# Reading an antibody interface with a plant PH domain

The target is a PH domain-containing protein from green plants (Viridiplantae), and the sequence shown may be just one domain of it.

Target sequence: MESFTSYFMGKTKEPEGKIEFWNNPERSGWLMKQGEFIKTWRRRWFVLKQGRIFWFKEQQLTPYSKPRGVIPVGGCLTVKGAEDVLNKQFAFELSTNRDTMYFIADTDKEKEDWINAIGRSIVRHSRSVTDDEVLDYDSKRAS

The site has two main patches. A loop from G35 to T40 presents hydrophobic F37 and I38, while a stretch from K66 to V70 mixes positive charges with nonpolar surface.

The binder is an antibody Fv, with starting sequences: VH: QITLKESGPTLVKPTQTLTLTCTFSGFSLATDLYIISWIRQPPGKALEWLALISSYDVKRNNPSLKSRLTVTKDTSKNQVVLTMTNMDPVDTATYYCARGGEENLLYYWGQGTLVTVSS VL: DIQMTQSPSSLSTSVGDRVTITCRASQGIYSFFAWYQQKPGKAPKLLIYEASKLQSGVASRFSGSGSGTDFTFTISSLQPEDVATYFCQQTNELPRTFGQGTKLEIK

Here is the predicted structure of the unmutated complex.
Amino acid sequence: MESFTSYFMGKTKEPEGKIEFWNNPERSGWLMKQGEFIKTWRRRWFVLKQGRIFWFKEQQLTPYSKPRGVIPVGGCLTVKGAEDVLNKQFAFELSTNRDTMYFIADTDKEKEDWINAIGRSIVRHSRSVTDDEVLDYDSKRAS
Amino acid sequence: QITLKESGPTLVKPTQTLTLTCTFSGFSLATDLYIISWIRQPPGKALEWLALISSYDVKRNNPSLKSRLTVTKDTSKNQVVLTMTNMDPVDTATYYCARGGEENLLYYWGQGTLVTVSS
Amino acid sequence: DIQMTQSPSSLSTSVGDRVTITCRASQGIYSFFAWYQQKPGKAPKLLIYEASKLQSGVASRFSGSGSGTDFTFTISSLQPEDVATYFCQQTNELPRTFGQGTKLEIK
Repeated sequence: MESFTSYFMGKTKEPEGKIEFWNNPERSGWLMKQGEFIKTWRRRWFVLKQGRIFWFKEQQLTPYSKPRGVIPVGGCLTVKGAEDVLNKQFAFELSTNRDTMYFIADTDKEKEDWINAIGRSIVRHSRSVTDDEVLDYDSKRAS
Repeated sequence: QITLKESGPTLVKPTQTLTLTCTFSGFSLATDLYIISWIRQPPGKALEWLALISSYDVKRNNPSLKSRLTVTKDTSKNQVVLTMTNMDPVDTATYYCARGGEENLLYYWGQGTLVTVSS
Repeated sequence: DIQMTQSPSSLSTSVGDRVTITCRASQGIYSFFAWYQQKPGKAPKLLIYEASKLQSGVASRFSGSGSGTDFTFTISSLQPEDVATYFCQQTNELPRTFGQGTKLEIK
């Protein structure tokens, strides 16, 4: 599973990072997601907002809801169909430089809509990340 | 009740290969779902995660040690094995195996085994 | 890798006192965060997961809070059996990384 940077979920009313995943998402809906280490399929509520994909056990979200996972789309390389790879209808994948995540939508329309929404978000946020990296070419994550 | 127990040599010379075995009871590597991690703790220092292996044979190594680590499982013996090459005195630590889940938590730990690396 | 910086490195206080330990992540990790207790000569024991949820069987005097980069662990009233080293862990990504620990002692 791709590792994630997540927004603030503390006791305050203002989450760190200021993404309100509970309000006005760019897209939300149920998807089946394959576990990274245990390859079983689990139904999760997904939210795309402000260059992040969040997923939850439950559809009812509040500012205090804790995601089961978060992925910044700026670190993603591709999103595309995966029906042949998985031999499952309506399957698609999201790839990073470290791993590939697999999903199954309920319908072909939902699959294509998710692929398109994520794809547009990747393009939008990869350009922003690339600009930042060009301007600060000596920066690297600590470690 | 789930238990894990580490076993292997307690003294290793520099450059040698360390092989540690984790033996499980209370669940089956052949039939159950699991994620097994190896973690070490040098005396008086922070825990360091080394590697994991899952019931689906998914393997991940700590990048800082990647080429030195191999993790495998033997479901017939209900064991997971860690191999670490080119041991050095800085690798002296208590080595633990632990069972966790997809959320990267470590719920069940073995008692640990101290491995000393010296001439 | 995500670095976890824990403070203080040691703490000596009295039975009944409130204990506070902090941990800071080098980047935002939401509430993908846990606290462990390690008594001398024993393996770590999970106390708190998802930053604030108590693991089953853990005494209610233990609590956690925080999200993003700053996390706090509290013992509301220190008991003699709480002498241990306490570690934080980010659960956001691999490699799993831990704070350097806080050794808690009684005066």

Its heavy chain meets the first patch and its light chain the second. Numbering is sequential along each chain and follows no antibody scheme. All structures here come from a model, and all effects on binding are predicted from them rather than measured. Each candidate is made from, and compared with, the best design so far, called the working design.

## Heavy-chain L33S/V58E

Heavy-chain L33S/V58E scores far below the starting design. The original leucine rests against target I38 and the valine against target F37. The model cannot place the candidate reliably, but putting polar groups in place of both hydrophobic contacts is a plausible cause.

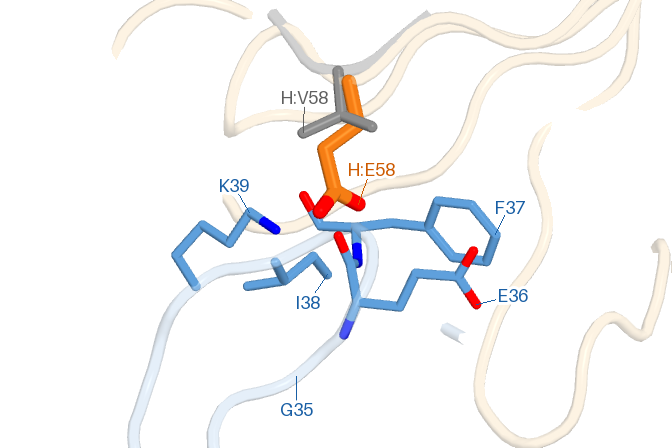
Heavy-chain V58E is overlaid on the earlier pose near target F37 and K39, with the old side chain gray, the new one orange and target residues blue. Dashes in these pictures mark polar contacts in a single prediction; some don't hold up in repeat predictions, and the text doesn't count them.

## Heavy-chain V58K/E102I

Heavy-chain V58K/E102I is computed to be strongly unfavorable. Both original residues touch target F37, and the glutamate also hydrogen-bonds to the backbone of target E36, F37 and I38. An isoleucine side chain cannot form such bonds, though with two substitutions and no dependable structure, the blame cannot be divided.

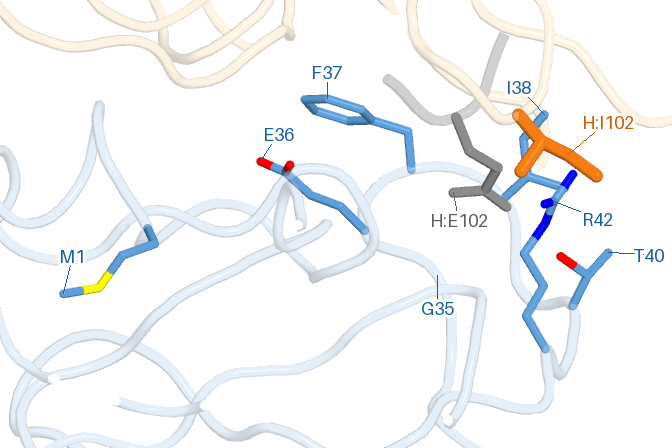
Heavy-chain E102I is shown beside target E36, F37 and I38.

## Heavy-chain R60H and light-chain E50A

With heavy-chain R60H and light-chain E50A, the antibody is much less likely to bind, by the model. The arginine forms salt bridges with target E36 and D99, and the glutamate with target R68. The new arrangement is uncertain, but losing charge pairing on both chains may explain the drop.

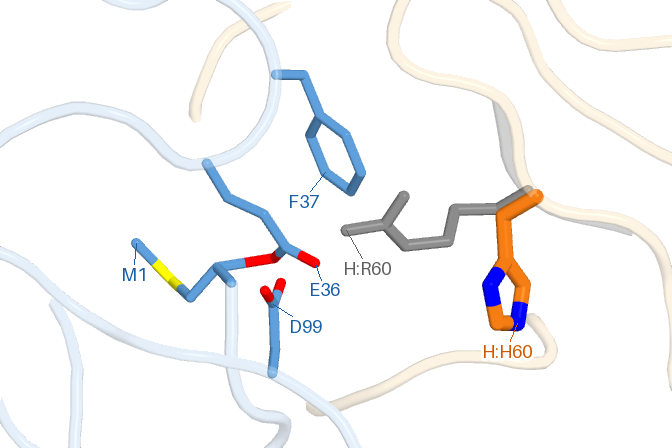
Heavy-chain R60H is overlaid on the earlier pose near target E36 and D99.

## Heavy-chain Y34S

Heavy-chain Y34S alone scores far below the working design. The tyrosine only grazes target I38 and the candidate has no reliable pose, so contacts do not explain this result. The ring may help support the antibody's own loops.

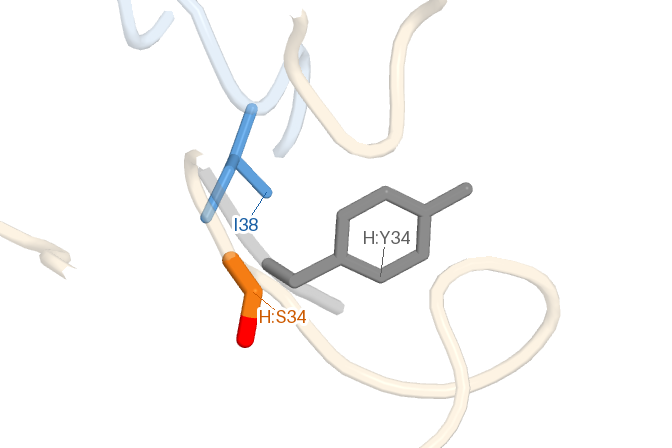
Heavy-chain Y34S is overlaid on the earlier pose near target I38.

## Light-chain L94P

Light-chain L94P is computed to be unfavorable. The leucine is the light chain's contribution to the hydrophobic surface around target F37. Proline is shorter and restricts the backbone, and either property could disturb that surface, although its contacts remain unresolved.

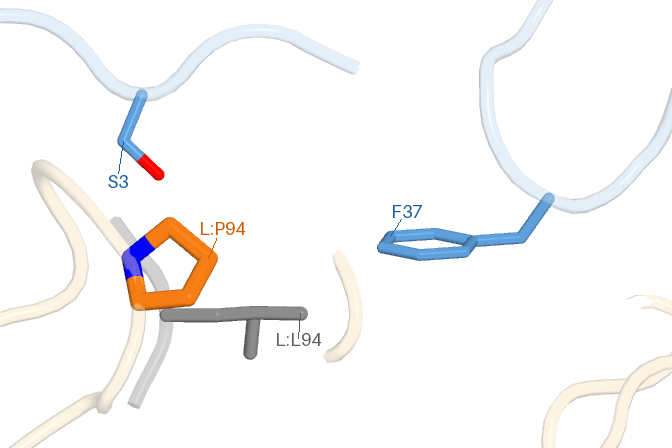
Light-chain L94P is overlaid on the earlier pose near target S3 and F37.

## Heavy-chain V58D and light-chain F32N

Pairing heavy-chain V58D with light-chain F32N makes binding much less likely, by the model. The valine touches target F37, and the phenylalanine lies along target P67, R68 and G69. No trustworthy complex emerges, but these polar replacements probably weaken packing at both patches.

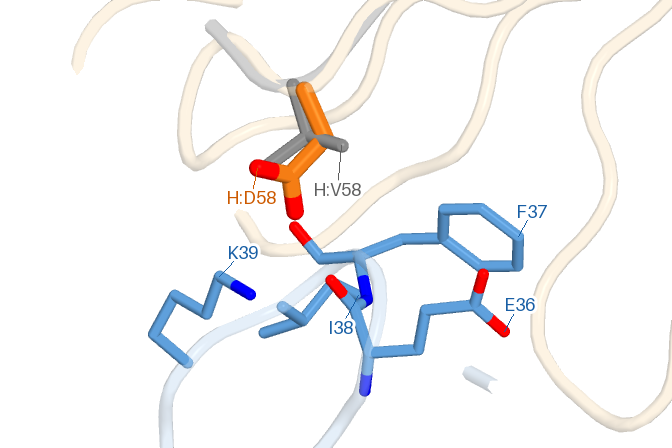
Heavy-chain V58D is overlaid on the earlier pose near target E36, F37 and K39.

## Light-chain F32Y/N92W

Light-chain F32Y/N92W scores far below the working design. The phenylalanine, which lies against target P67 to G69, gains a hydroxyl, while an asparagine that merely brushes target T5 becomes a bulky tryptophan. Crowding is possible, but the predicted geometry is too uncertain to show it.

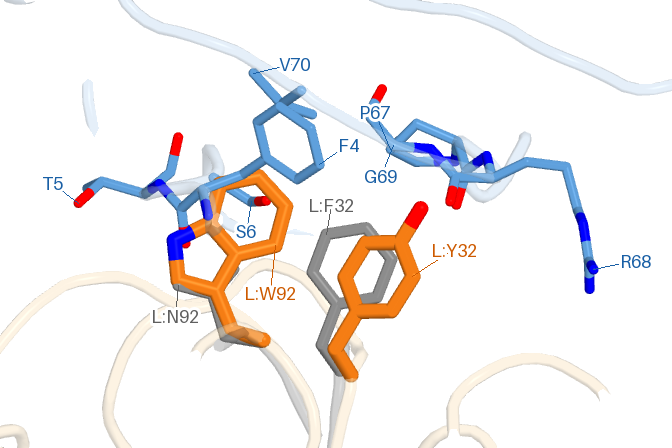
Light-chain F32Y/N92W is overlaid on the earlier pose near target T5 and P67 to V70.

## Heavy-chain L52K and light-chain Y30N

The combination of heavy-chain L52K and light-chain Y30N is computed to be very unfavorable. The leucine contacts target F37, and the tyrosine covers target F54, P67 and V70. The model finds no convincing placement, perhaps because a charge enters one nonpolar contact while a ring leaves the other.

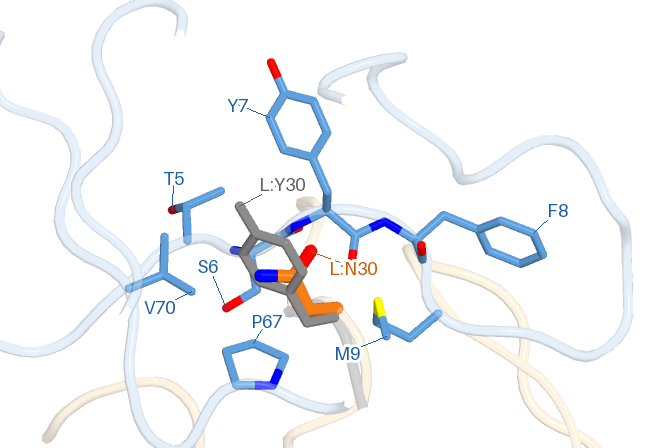
Light-chain Y30N is overlaid on the earlier pose near target P67 and V70.

## Heavy-chain L33E and light-chain N92L

Heavy-chain L33E with light-chain N92L scores far below the working design, which remains the starting antibody. The heavy-chain leucine leans on target I38, whereas the light-chain asparagine hardly reaches target T5. Without a reliable new pose, these contacts leave the large drop unexplained.

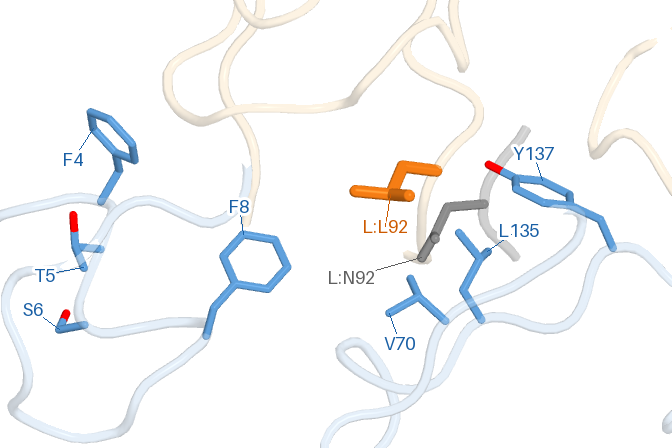
Light-chain N92L is shown with target F4, T5 and V70.

## Heavy-chain Y56S

Heavy-chain Y56S is computed to be favorable and enters the working design. The tyrosine lies against target I38 and K39, while the serine keeps contact with K39 and hydrogen-bonds to its backbone. The antibody shifts, and heavy-chain R60 loses its salt bridge to target E36. A small polar group that reaches the loop's backbone seems to outweigh those losses.

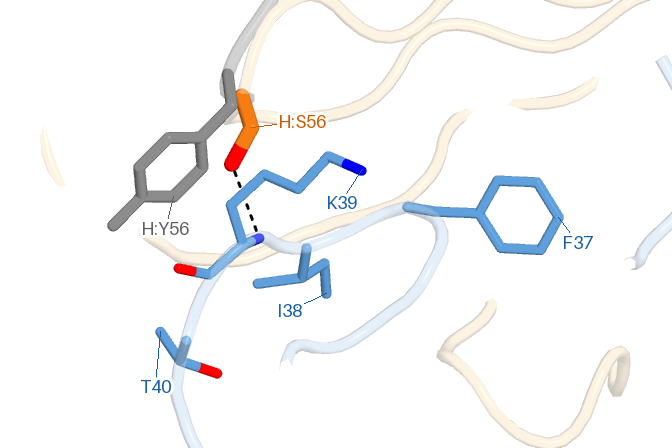
Heavy-chain Y56S is shown beside target I38, K39 and T40.

## Heavy-chain L33G and light-chain S52D

Heavy-chain L33G with light-chain S52D scores above the working design, and both are carried forward. The aspartate turns a hydrogen bond with target K66 into a salt bridge. Meanwhile the pose moves, glycine gives up most of the leucine's contact with target I38, and heavy-chain E102 loses its packing there too. The new charge pair is an appealing explanation, but neither substitution is tested alone.

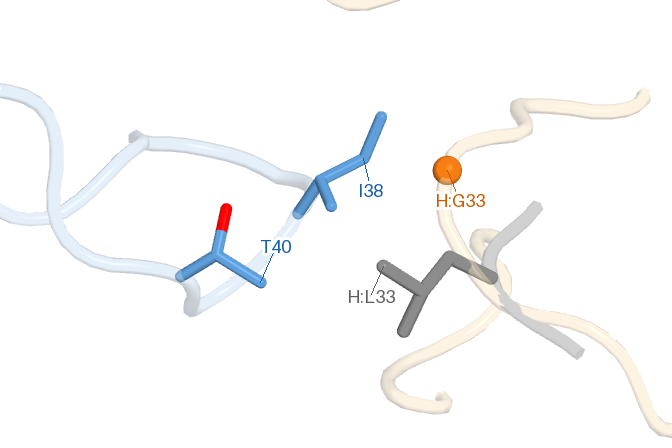
Heavy-chain L33G is shown beside target I38 and T40.

## Heavy-chain I35F/E102Y

By the model, heavy-chain I35F/E102Y is far less likely to bind. The isoleucine sits against target F37 and I38, and the glutamate bonds to the backbone of the same loop. Two aromatic rings could crowd this region and disrupt those bonds, though the candidate cannot be positioned with confidence.

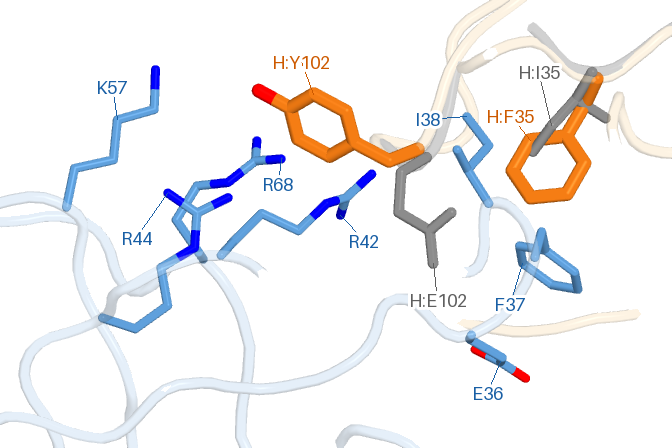
Heavy-chain I35F/E102Y is overlaid on the earlier pose near target E36, F37 and I38.

## Heavy-chain E102Q and light-chain F32L

Heavy-chain E102Q with light-chain F32L is computed to be strongly unfavorable. In a shifted pose, glutamine keeps the backbone hydrogen bond to target I38 but loses those to E36 and F37. Leucine only skims target P67 to V70, where the phenylalanine fits closely. Even conservative substitutions can thin out an interface, here at both patches at once.

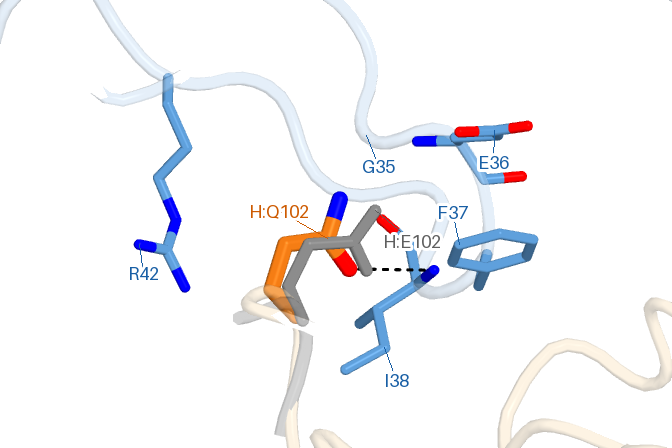
Heavy-chain E102Q is shown beside target G35 to I38.

## Heavy-chain E102I/N104D

Heavy-chain E102I/N104D scores far below the working design. It removes the glutamate that holds the target loop's backbone and adds a charge at a position in faint contact with target F37. Its pose is unresolved. Every candidate replacing heavy-chain E102 fares badly, which suggests that the residue matters, although each carries a second substitution.

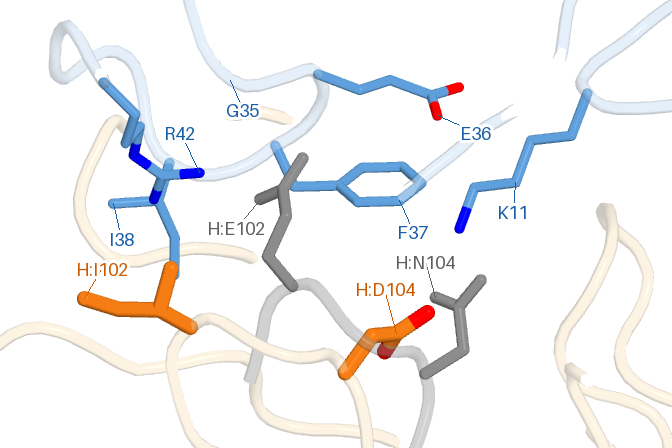
Heavy-chain E102I/N104D is overlaid on the earlier pose near target E36, F37 and I38.

## Light-chain K53S/N92L

Light-chain K53S/N92L is more likely to bind, by the model, and both substitutions join the working design. The original lysine puts a positive charge near target K66, whereas serine hydrogen-bonds to K66 as the pose adjusts. Light-chain position 92 has no consistent target contact before or after. Relief of repulsion is a reasonable inference, but a contribution from the leucine cannot be excluded.

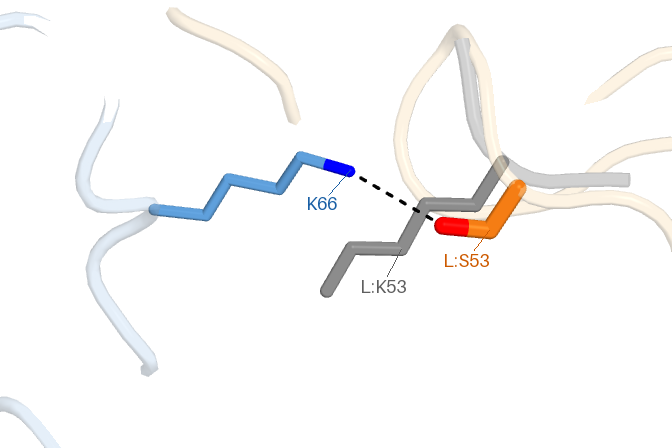
Light-chain K53S is shown beside target K66.

## Heavy-chain G33E

Heavy-chain G33E scores about level with the working design and is not kept. Unlike glycine, the glutamate makes firm contact with target I38 and a salt bridge with target R42, yet these additions bring no clear predicted gain. Glutamate is tolerated here, so the earlier drop with heavy-chain L33E may depend on the surrounding sequence or pose.

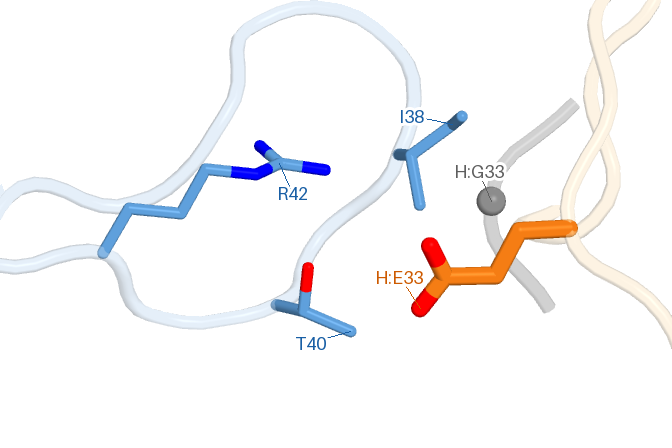
Heavy-chain G33E is shown beside target I38, T40 and R42.

## Heavy-chain I35L

Heavy-chain I35L is computed to be roughly neutral, so isoleucine stays. Isoleucine touches both target F37 and I38, while leucine, in a shifted pose, retains only F37. A similarly sized aliphatic side chain appears to be enough.

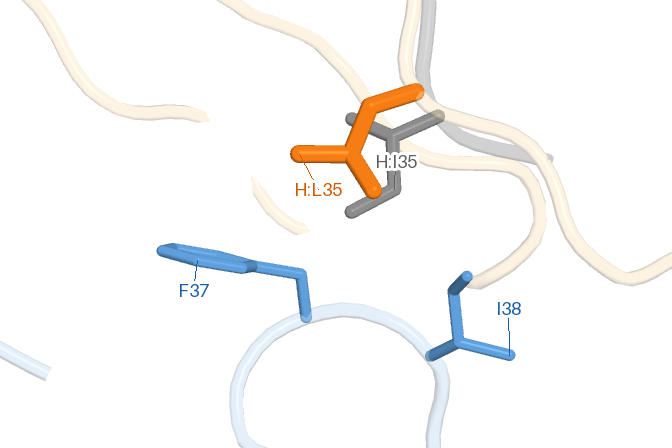
Heavy-chain I35L is shown beside target F37 and I38.

## Heavy-chain L33G/Y56S with light-chain S52D/K53S/N92L

The best design overall carries these five substitutions. It scores far above the start, and its interface is predicted with confidence.

Final sequences: VH: QITLKESGPTLVKPTQTLTLTCTFSGFSLATDGYIISWIRQPPGKALEWLALISSSDVKRNNPSLKSRLTVTKDTSKNQVVLTMTNMDPVDTATYYCARGGEENLLYYWGQGTLVTVSS VL: DIQMTQSPSSLSTSVGDRVTITCRASQGIYSFFAWYQQKPGKAPKLLIYEADSLQSGVASRFSGSGSGTDFTFTISSLQPEDVATYFCQQTLELPRTFGQGTKLEIK

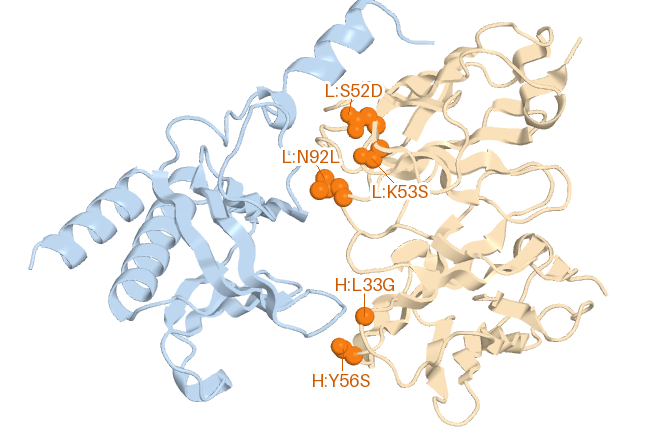
The whole final complex is shown with the target pale blue, the binder pale orange and side chains that differ from the start as orange spheres.

## What this target wants from a binder

At the first patch, the predictions favor hydrophobic side chains around target F37, supplied by heavy-chain I35 (or leucine), L52 and V58 and light-chain L94. They also favor hydrogen bonds to the loop's backbone from heavy-chain S54, S56 and E102. Heavy-chain position 33 accepts glycine or glutamate in the final setting.

At the second patch, they favor the aromatic rings of light-chain Y30 and F32 against the surface around target V70. Near target K66 they favor acidic or small polar residues, as in light-chain E50, D52 and S53.

The predictions argue against charges at heavy-chain positions 52 and 58, lysine beside target K66, replacing heavy-chain E102 or light-chain F32, and removing heavy-chain R60 and light-chain E50 together. Those cautions rest on paired substitutions, whereas the evidence against heavy-chain Y34S and light-chain L94P comes from each one alone.